Antibody replacements at the surface of a RelE/ParE family toxin

The surface covered by this antibody was largely helical, with hydrophobic side chains lying among charged ones and a short loop at one edge. It belonged to a type II toxin-antitoxin system RelE/ParE family toxin from Eggerthellaceae. All structures and outcomes here are unverified predictions, computed rather than measured.

Target sequence: MLAPLYRPRAAYDLESIVIYLGEVQKVPKSARKVYDSIVEAIDHLCKTPELGRPFADERLSHQGYRSWLVSPYRIFYSFNSENLIVWRIIHTRQDIDDFAFIDIDD

Starting antibody Fv, with heavy and light variable domains: VH: EVQLVQSGAEVKKPGSSVKVSCKASGGSFSSHAISWVRQAPGQGLEWMGGIIPMFGIANYAQKFQGRVTITADESTSTAYMELSSLRSEDTAVYYCARGERLFNPGGIGSWGQGTLVTVSS VL: NFMLTQPHSVSESPGKTVTISCTRSSGSIFDWGVYWYQQRPGSAPTTVIYRSNKRPSGVPDRFSGSIDSSSNSASLTISGLKTEDEADYYCQSSDAHKNGLVFGGGTKLTVL

The predicted pose of the binder on its target:
Amino acid sequence: MLAPLYRPRAAYDLESIVIYLGEVQKVPKSARKVYDSIVEAIDHLCKTPELGRPFADERLSHQGYRSWLVSPYRIFYSFNSENLIVWRIIHTRQDIDDFAFIDIDD
Amino acid sequence: EVQLVQSGAEVKKPGSSVKVSCKASGGSFSSHAISWVRQAPGQGLEWMGGIIPMFGIANYAQKFQGRVTITADESTSTAYMELSSLRSEDTAVYYCARGERLFNPGGIGSWGQGTLVTVSS
Amino acid sequence: NFMLTQPHSVSESPGKTVTISCTRSSGSIFDWGVYWYQQRPGSAPTTVIYRSNKRPSGVPDRFSGSIDSSSNSASLTISGLKTEDEADYYCQSSDAHKNGLVFGGGTKLTVL
Repeated sequence: MLAPLYRPRAAYDLESIVIYLGEVQKVPKSARKVYDSIVEAIDHLCKTPELGRPFADERLSHQGYRSWLVSPYRIFYSFNSENLIVWRIIHTRQDIDDFAFIDIDD
Repeated sequence: EVQLVQSGAEVKKPGSSVKVSCKASGGSFSSHAISWVRQAPGQGLEWMGGIIPMFGIANYAQKFQGRVTITADESTSTAYMELSSLRSEDTAVYYCARGERLFNPGGIGSWGQGTLVTVSS
Repeated sequence: NFMLTQPHSVSESPGKTVTISCTRSSGSIFDWGVYWYQQRPGSAPTTVIYRSNKRPSGVPDRFSGSIDSSSNSASLTISGLKTEDEADYYCQSSDAHKNGLVFGGGTKLTVL
């Protein structure tokens, strides 16, 4: 069972989602449900990291990047023998270039 | 500027409970984790637990699990820490601390002034 | 679980530079950064470094922080030491996404 490792940008992504729902949209119960769903999904991926969809781009797929849908958000991750590495958590309506995923600094 | 003001010093008998309050002003209350950190005389800082006020989710250090309860009241911008089954080794200064972030407090941006709790027979 | 190890004490003369180390026993110290707190006798702690190398407003620029990933350690460096810098200094790191704080044992800085 892998241990989750959030990159700083992924932690900021999750925080931003929750603050937007809880404080901007004034729906804190929904913010809690989204938070719980994302955390639960990451826990499932830690048990079975191959569940996520590999990227169609061969370069990203060979580097081991995968994604997992928790509607309407997508978890972008990779893994090694010890950790499930969470890179981004992004709303599916946001267009994101596959290469922007790689260039993101923490 | 966020300010954290804690309740006054308390003297307690072994086996009793203490509840310390921490009122925040000057910033968003719900969007920052609130931690409780204690310091026994001559000792270092020890994290006891924290709360995410927006969700009311509390998390506790294993050492204190079962004896500590942390709550928040958003309407008064006040966090509370209650420690039960007090022992003499619980004599310490208790600090509330406002995290820089909502999740994984990351670290502390603001500290309360501290509350001395003395446990003696 | 992890530990943060600091020297028990350090000392240096006014005007000189001191470095206080903080070593993390397991897990990467880089991931969540390190915070540094100054505590003068009888006072509450104050934050002097956040996110490993940033200074809060009002903290003099002679305070700096850094990370060395190869040794899994952080450092607080205080240049131009003043007698008012005499205090206890604590490092702190996070228990990842569990919202837990872990403190080092503290370092007493004496300015001779």

Numbering is sequential along each chain and follows no antibody scheme. Antibody residues are marked heavy-chain or light-chain, and all others belong to the target.

At the start, the CDR-H3 loop laid heavy-chain R101, L102 and F103 around target E15, reaching Y12, L14, V18, I19 and Y35. In CDR-H2, heavy-chain F55 rested against target V18, A31, R32 and Y35, flanked by heavy-chain M54 and I57. Heavy-chain S31 met target E23, and light-chain D31 formed a salt bridge with target R7.

1. With heavy-chain P105S + light-chain A96P, predicted affinity for the target increased. Neither original residue had a steady contact. The new CDR-H3 serine supplied a hydrogen bond to target E15, something proline cannot donate, while the new CDR-L3 proline made no lasting contact. Heavy-chain F103 lost its packing against V18. The new bond plausibly helped, although the replacements were not tested separately. Both were carried forward.

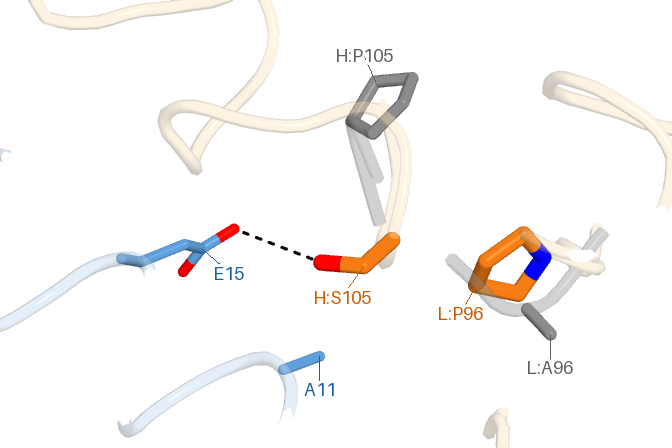
Heavy-chain P105S + light-chain A96P with target A11 and E15, the old binder laid onto the new pose, with old side chains gray, new ones orange and target residues blue. Only one of the repeated predictions is pictured each time, with dashes for its possible hydrogen bonds; the text counts only contacts that most of the models share.

2. I'd call heavy-chain S30G + light-chain D31K a loser by a wide margin in predicted binding. Heavy-chain S30 had only grazed target E23, whereas light-chain D31 in CDR-L1 had paired with R7. The variant could not be placed confidently on the target. Putting a positive lysine opposite a positive arginine seemed the likelier cause.

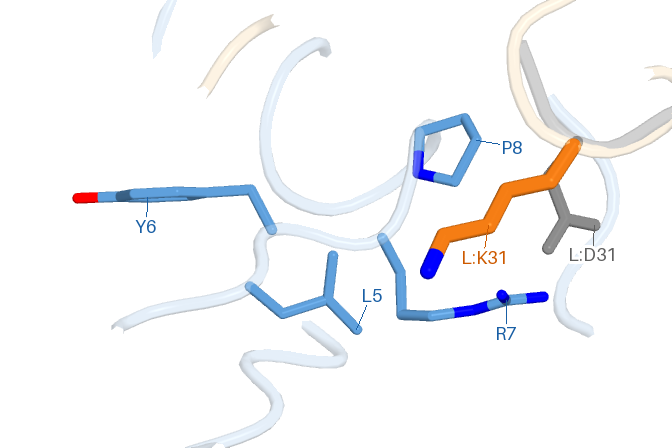
Light-chain D31K laid onto the earlier pose, with target L5, Y6, R7 and P8.

3. For heavy-chain N104I + light-chain W32F, the computed binding outlook was negative. Heavy-chain position 104 in CDR-H3 had no steady contact before or after. In CDR-L1, tryptophan had rested on target P8, but the smaller phenylalanine met L5 instead, and light-chain H97 lost its own contact with L5. Either this rearrangement or an indirect effect of the isoleucine could have been responsible.

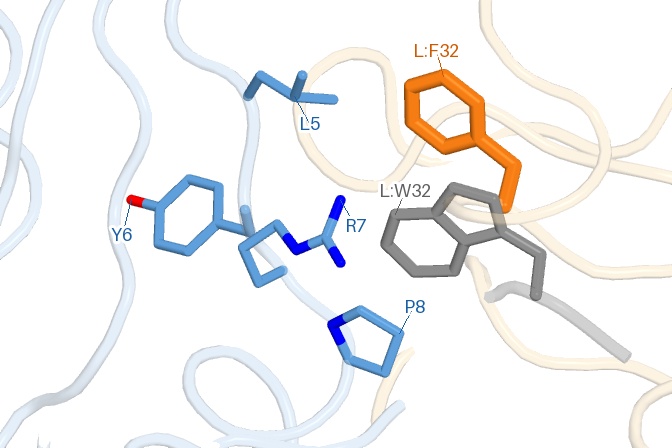
Light-chain W32F with target L5, Y6, R7 and P8.

4. The heavy-chain L102S + light-chain N99L variant was predicted to bind far more weakly than the best design so far. Heavy-chain L102 had covered target E15, V18 and I19, while light-chain N99 in CDR-L3 had no stable partner on the target. No reliable pose emerged. A small, polar serine was probably a poor substitute for leucine against the hydrophobic V18 and I19.

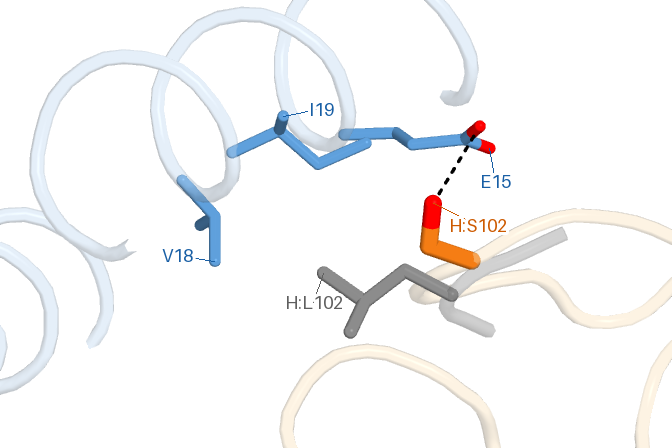
Heavy-chain L102S with target E15, V18 and I19.

5. Heavy-chain L102S + heavy-chain N104I was modelled as strongly affinity-reducing. Again the leucine over target V18 and I19 was removed alongside a residue with no steady contact, and again the placement was uncertain. The same result with a different companion strengthened the inference that the leucine mattered.

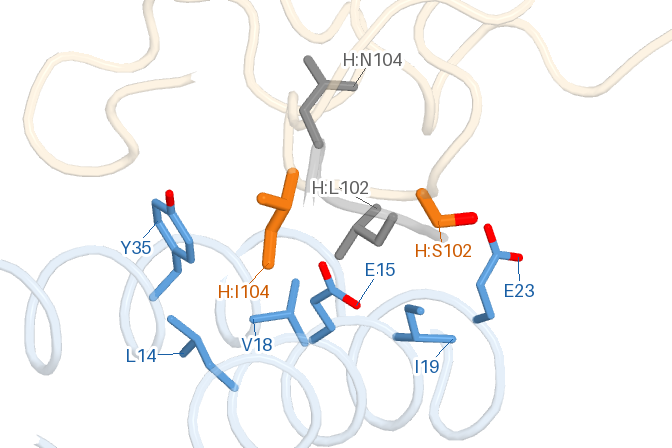
Heavy-chain L102S + heavy-chain N104I with target L14, E15, V18, I19, E23 and Y35.

6. The predicted consequence of heavy-chain R101I + light-chain N99L for complex formation was a large loss. Heavy-chain R101 had lain against target E15 and formed a salt bridge with it, whereas light-chain N99 had not engaged the target. The variant had no dependable pose. Isoleucine cannot pair with a carboxylate, which may explain part of the loss.

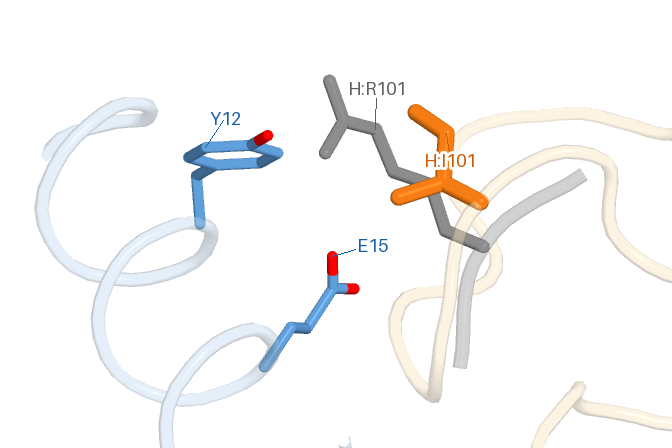
Heavy-chain R101I laid onto the earlier pose, with target Y12 and E15.

7. With light-chain I29G + light-chain W32F, computed affinity rose. Light-chain position 29 made no steady contact in either form, but phenylalanine now lay across target P8, A11 and Y12, where tryptophan had met only P8. Since the same phenylalanine had sat differently in trial 3, glycine may have let CDR-L1 adjust and seat the ring along the helix. Both replacements joined the best design so far.

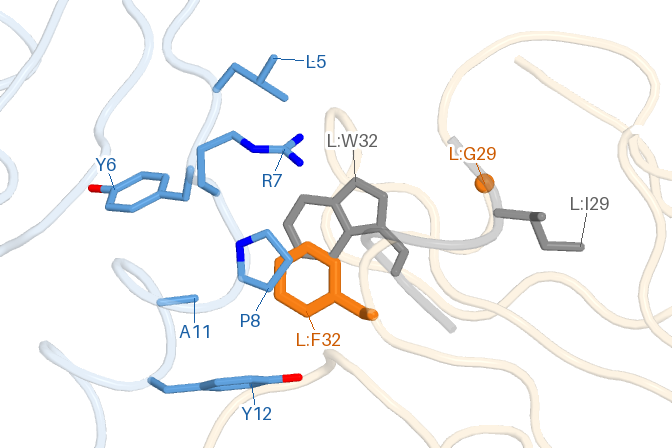
Light-chain I29G + light-chain W32F with target L5, Y6, R7, P8, A11 and Y12.

8. I'd call heavy-chain A58T + light-chain S94V a winner for predicted binding. These positions, in CDR-H2 and CDR-L3 respectively, had no lasting contact with the target before or after, so the contacts did not explain the gain. The branched side chains might have steadied their loops. Both replacements were kept.

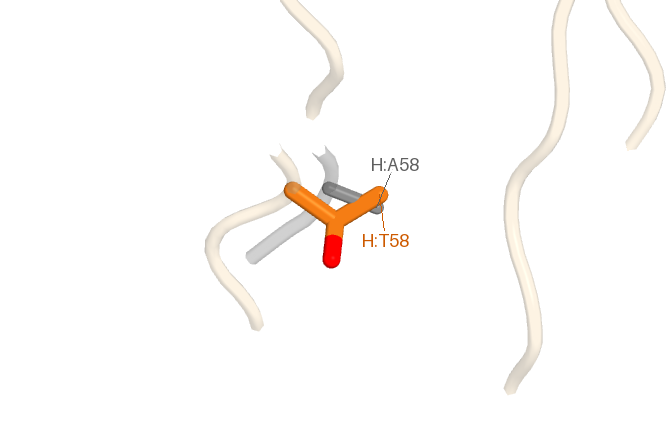
Heavy-chain A58T, with no target residue near enough to be drawn.

9. For heavy-chain F103L + light-chain F32W, the modelled binding outlook was strongly negative. Leucine kept the packing and backbone hydrogen bond that heavy-chain F103 had made with target E15, but no longer reached L14 or Y35. The restored tryptophan gained Y6 and R7 while giving up Y12, and light-chain D31 came away from P8. Poorer coverage of the helical surface by both chains was a plausible cause.

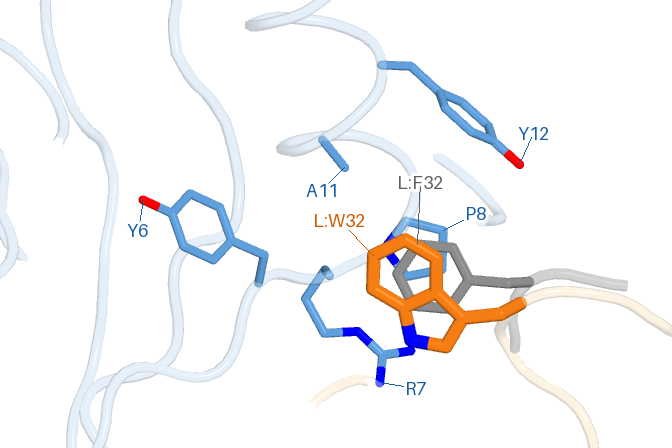
Light-chain F32W with target Y6, R7, P8, A11 and Y12.

10. The heavy-chain I57V + heavy-chain R101I variant was expected to be a far weaker binder than the best design so far. Heavy-chain I57 had touched target Y35, and heavy-chain R101 had lain along Y12 while pairing with E15. No convincing pose was found. Losing the charge pair probably contributed, though shortening the CDR-H2 side chain could also have hurt.

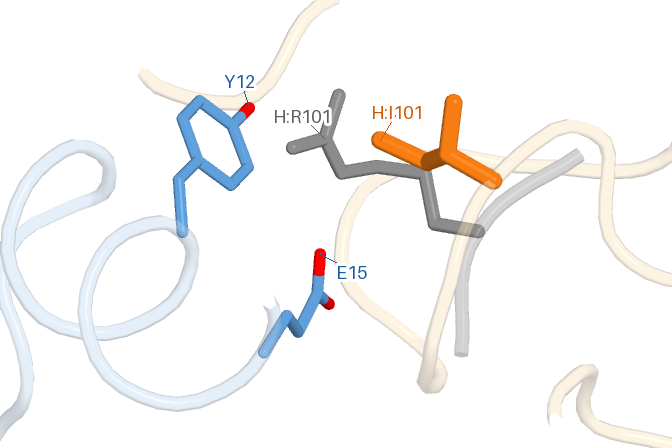
Heavy-chain R101I on the earlier design's pose, with target Y12 and E15.

11. Heavy-chain S30N + heavy-chain F103L was predicted to be affinity-reducing. The CDR-H1 asparagine merely brushed target E23, as serine had. Leucine held on to L14 and E15, including the backbone hydrogen bond, but lost Y35. Elsewhere, heavy-chain S31 lost its packing with E23, heavy-chain L102 with V18, and light-chain F32 with Y12. As in trial 9, leucine seemed too small to span the surface that the ring had covered.

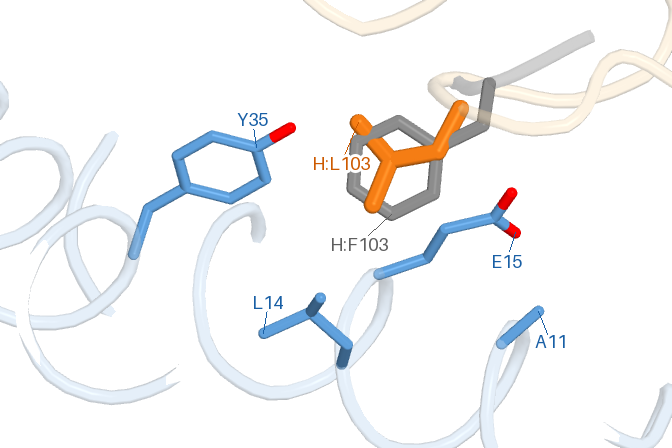
Heavy-chain F103L with target A11, L14, E15 and Y35.

12. For heavy-chain F103R + light-chain F32Y, the computed effect on complex formation was a large loss. Arginine still lay against target E15 but formed no salt bridge, and the backbone hydrogen bond and the packing with L14 and Y35 disappeared. Tyrosine left A11 and Y12 for Y6 and R7, hydrogen-bonding to the Y6 backbone, and light-chain D31 lost P8. Heavy-chain S31 gained a hydrogen bond to E23. The new polar contacts apparently could not repay the lost packing.

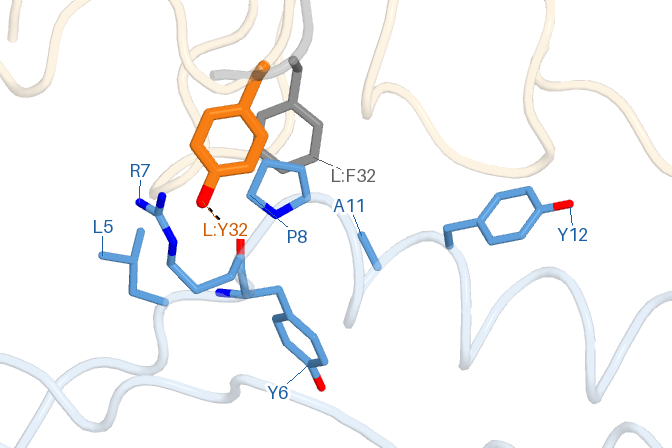
Light-chain F32Y with target L5, Y6, R7, P8, A11 and Y12.

13. With heavy-chain S31H + heavy-chain F103A, predicted affinity fell sharply. The serine had sat against target E23, and the phenylalanine had spanned L14, E15 and Y35. The variant could not be positioned reliably. Alanine's methyl group presumably left the ring's space unfilled, although the bulkier histidine may have added to the damage.

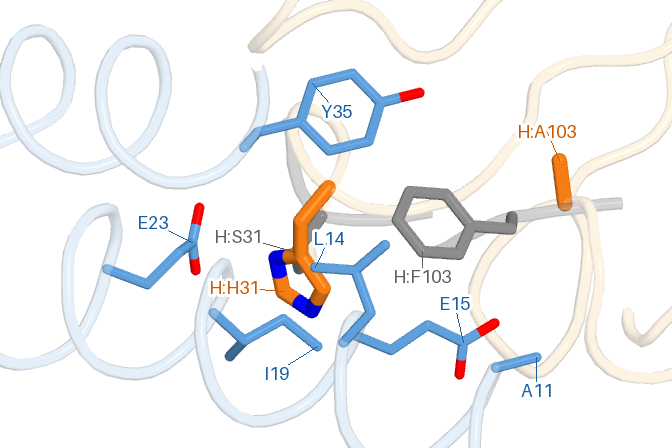
Heavy-chain S31H + heavy-chain F103A laid onto the earlier pose, with target A11, L14, E15, I19, E23 and Y35.

14. I'd call heavy-chain S31H + heavy-chain L102H a big loser for modelled binding. No trustworthy pose remained. Like serine before it, histidine brought polarity to the place where leucine had covered target V18 and I19, probably a poor match. The CDR-H1 histidine beside E23, shared with trial 13, could not be cleared of blame.

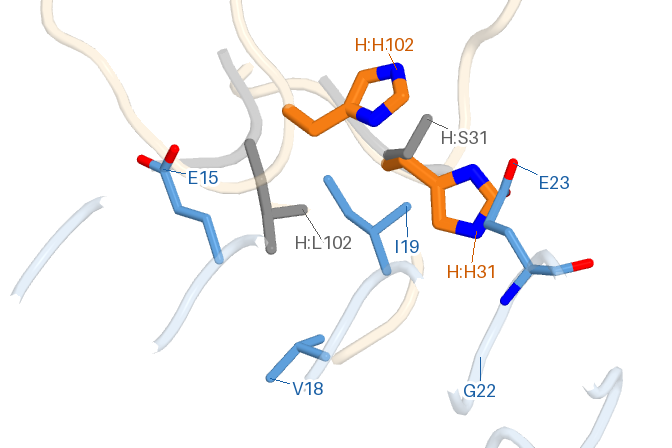
Heavy-chain S31H + heavy-chain L102H laid onto the earlier pose, with target E15, V18, I19, G22 and E23.

15. For heavy-chain R101M + light-chain D31P, the predicted binding outlook was very poor. The replacements removed the charged partners of target E15 and R7 together, and the antibody's placement became uncertain. Methionine offers much of arginine's length without its charge, and proline may also have distorted CDR-L1. Their separate costs were unknown.

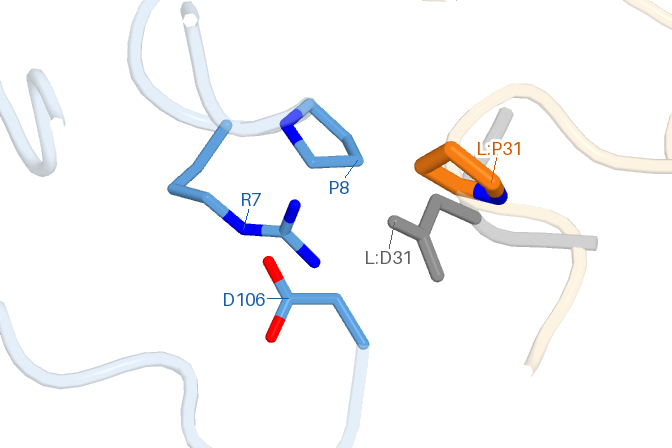
Light-chain D31P laid onto the earlier pose, with target R7, P8 and D106.

16. Heavy-chain N104I + light-chain P96D was computed to be severely affinity-reducing. By this stage light-chain P96 rested on target L5, a nonpolar contact that aspartate did not keep. Heavy-chain position 104 still had no steady contact, yet its neighbour heavy-chain S105 lost the hydrogen bond to E15, and light-chain F32 lost Y12. This suggested a disturbance spreading through the loops from either replacement.

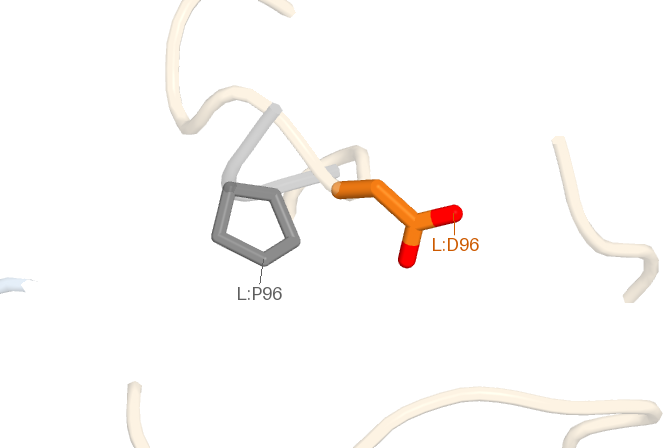
Light-chain P96D, the old binder laid onto the new pose, with no target residue near enough to be drawn.

17. The heavy-chain F55T + heavy-chain F103Y variant was modelled as a much weaker binder than the best design so far. Heavy-chain F55 had nestled among target V18, A31, R32 and Y35, with a backbone hydrogen bond to R32. Threonine was probably too small and polar to fill that site. Without a credible pose, the effect of the added hydroxyl at heavy-chain position 103 remained unclear.

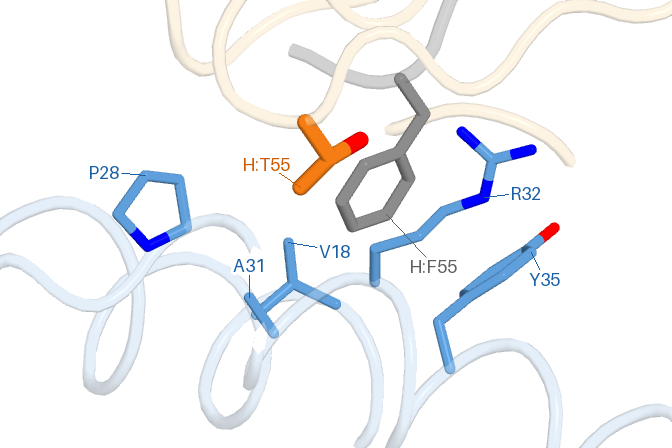
Heavy-chain F55T with target V18, P28, A31, R32 and Y35.

18. The expected consequence of heavy-chain R101G + light-chain F32W for complex formation was a loss. Glycine only skimmed target E15, giving up arginine's salt bridge and its contact with Y12. Heavy-chain F103 and S105 lost their hydrogen bonds to E15, although the backbone of heavy-chain L102 gained one. Tryptophan again traded Y12 for Y6 and R7, and light-chain D31 lost P8. A pose survived here, so the missing salt bridge alone probably did not explain the larger losses in the isoleucine and methionine variants.

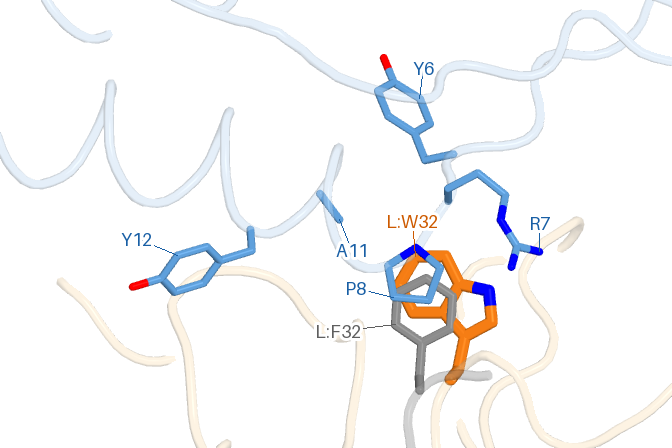
Light-chain F32W with target Y6, R7, P8, A11 and Y12.

The best design overall came from trial 8 and carried heavy-chain A58T + P105S and light-chain I29G + W32F + S94V + A96P. It was predicted to bind far better than the starting antibody, with moderate confidence in its modelled interface.

Final sequence: VH: EVQLVQSGAEVKKPGSSVKVSCKASGGSFSSHAISWVRQAPGQGLEWMGGIIPMFGITNYAQKFQGRVTITADESTSTAYMELSSLRSEDTAVYYCARGERLFNSGGIGSWGQGTLVTVSS VL: NFMLTQPHSVSESPGKTVTISCTRSSGSGFDFGVYWYQQRPGSAPTTVIYRSNKRPSGVPDRFSGSIDSSSNSASLTISGLKTEDEADYYCQSVDPHKNGLVFGGGTKLTVL

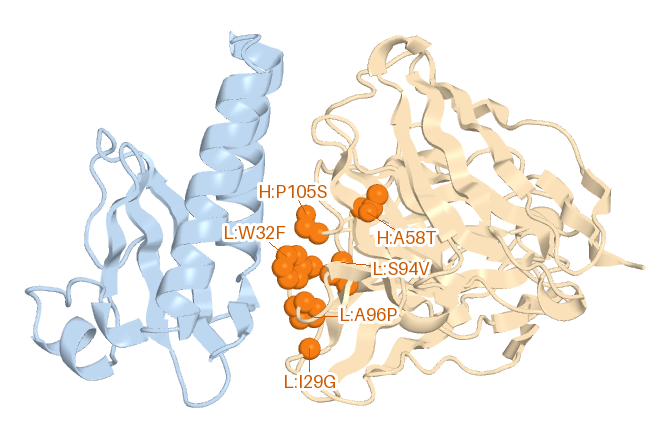
The whole final complex, with the target pale blue, the antibody pale orange and the side chains that differ from the start as orange spheres.

The predictions favored a binder centred on target E15 and the hydrophobic surface beside it. Around E15, they favored a positive arginine at heavy-chain 101 and a small hydrogen-bond donor at heavy-chain 105. The hydrophobic surface was best served by leucine at heavy-chain 102 over V18 and I19, phenylalanine at heavy-chain 103 reaching L14 and Y35, and phenylalanine at heavy-chain 55 among V18, A31, R32 and Y35. At the edge, they favored an acidic residue at light-chain 31 opposite R7, proline at light-chain 96 against L5, and phenylalanine at light-chain 32 across P8, A11 and Y12, accompanied by glycine at light-chain 29.

Because replacements always came in pairs, each preference remained an inference. Taken together, the predictions argued against shrinking the central hydrophobic side chains or making them polar, removing or reversing the paired charges, placing isoleucine at heavy-chain 104 or aspartate at light-chain 96, and enlarging the ring at light-chain 32.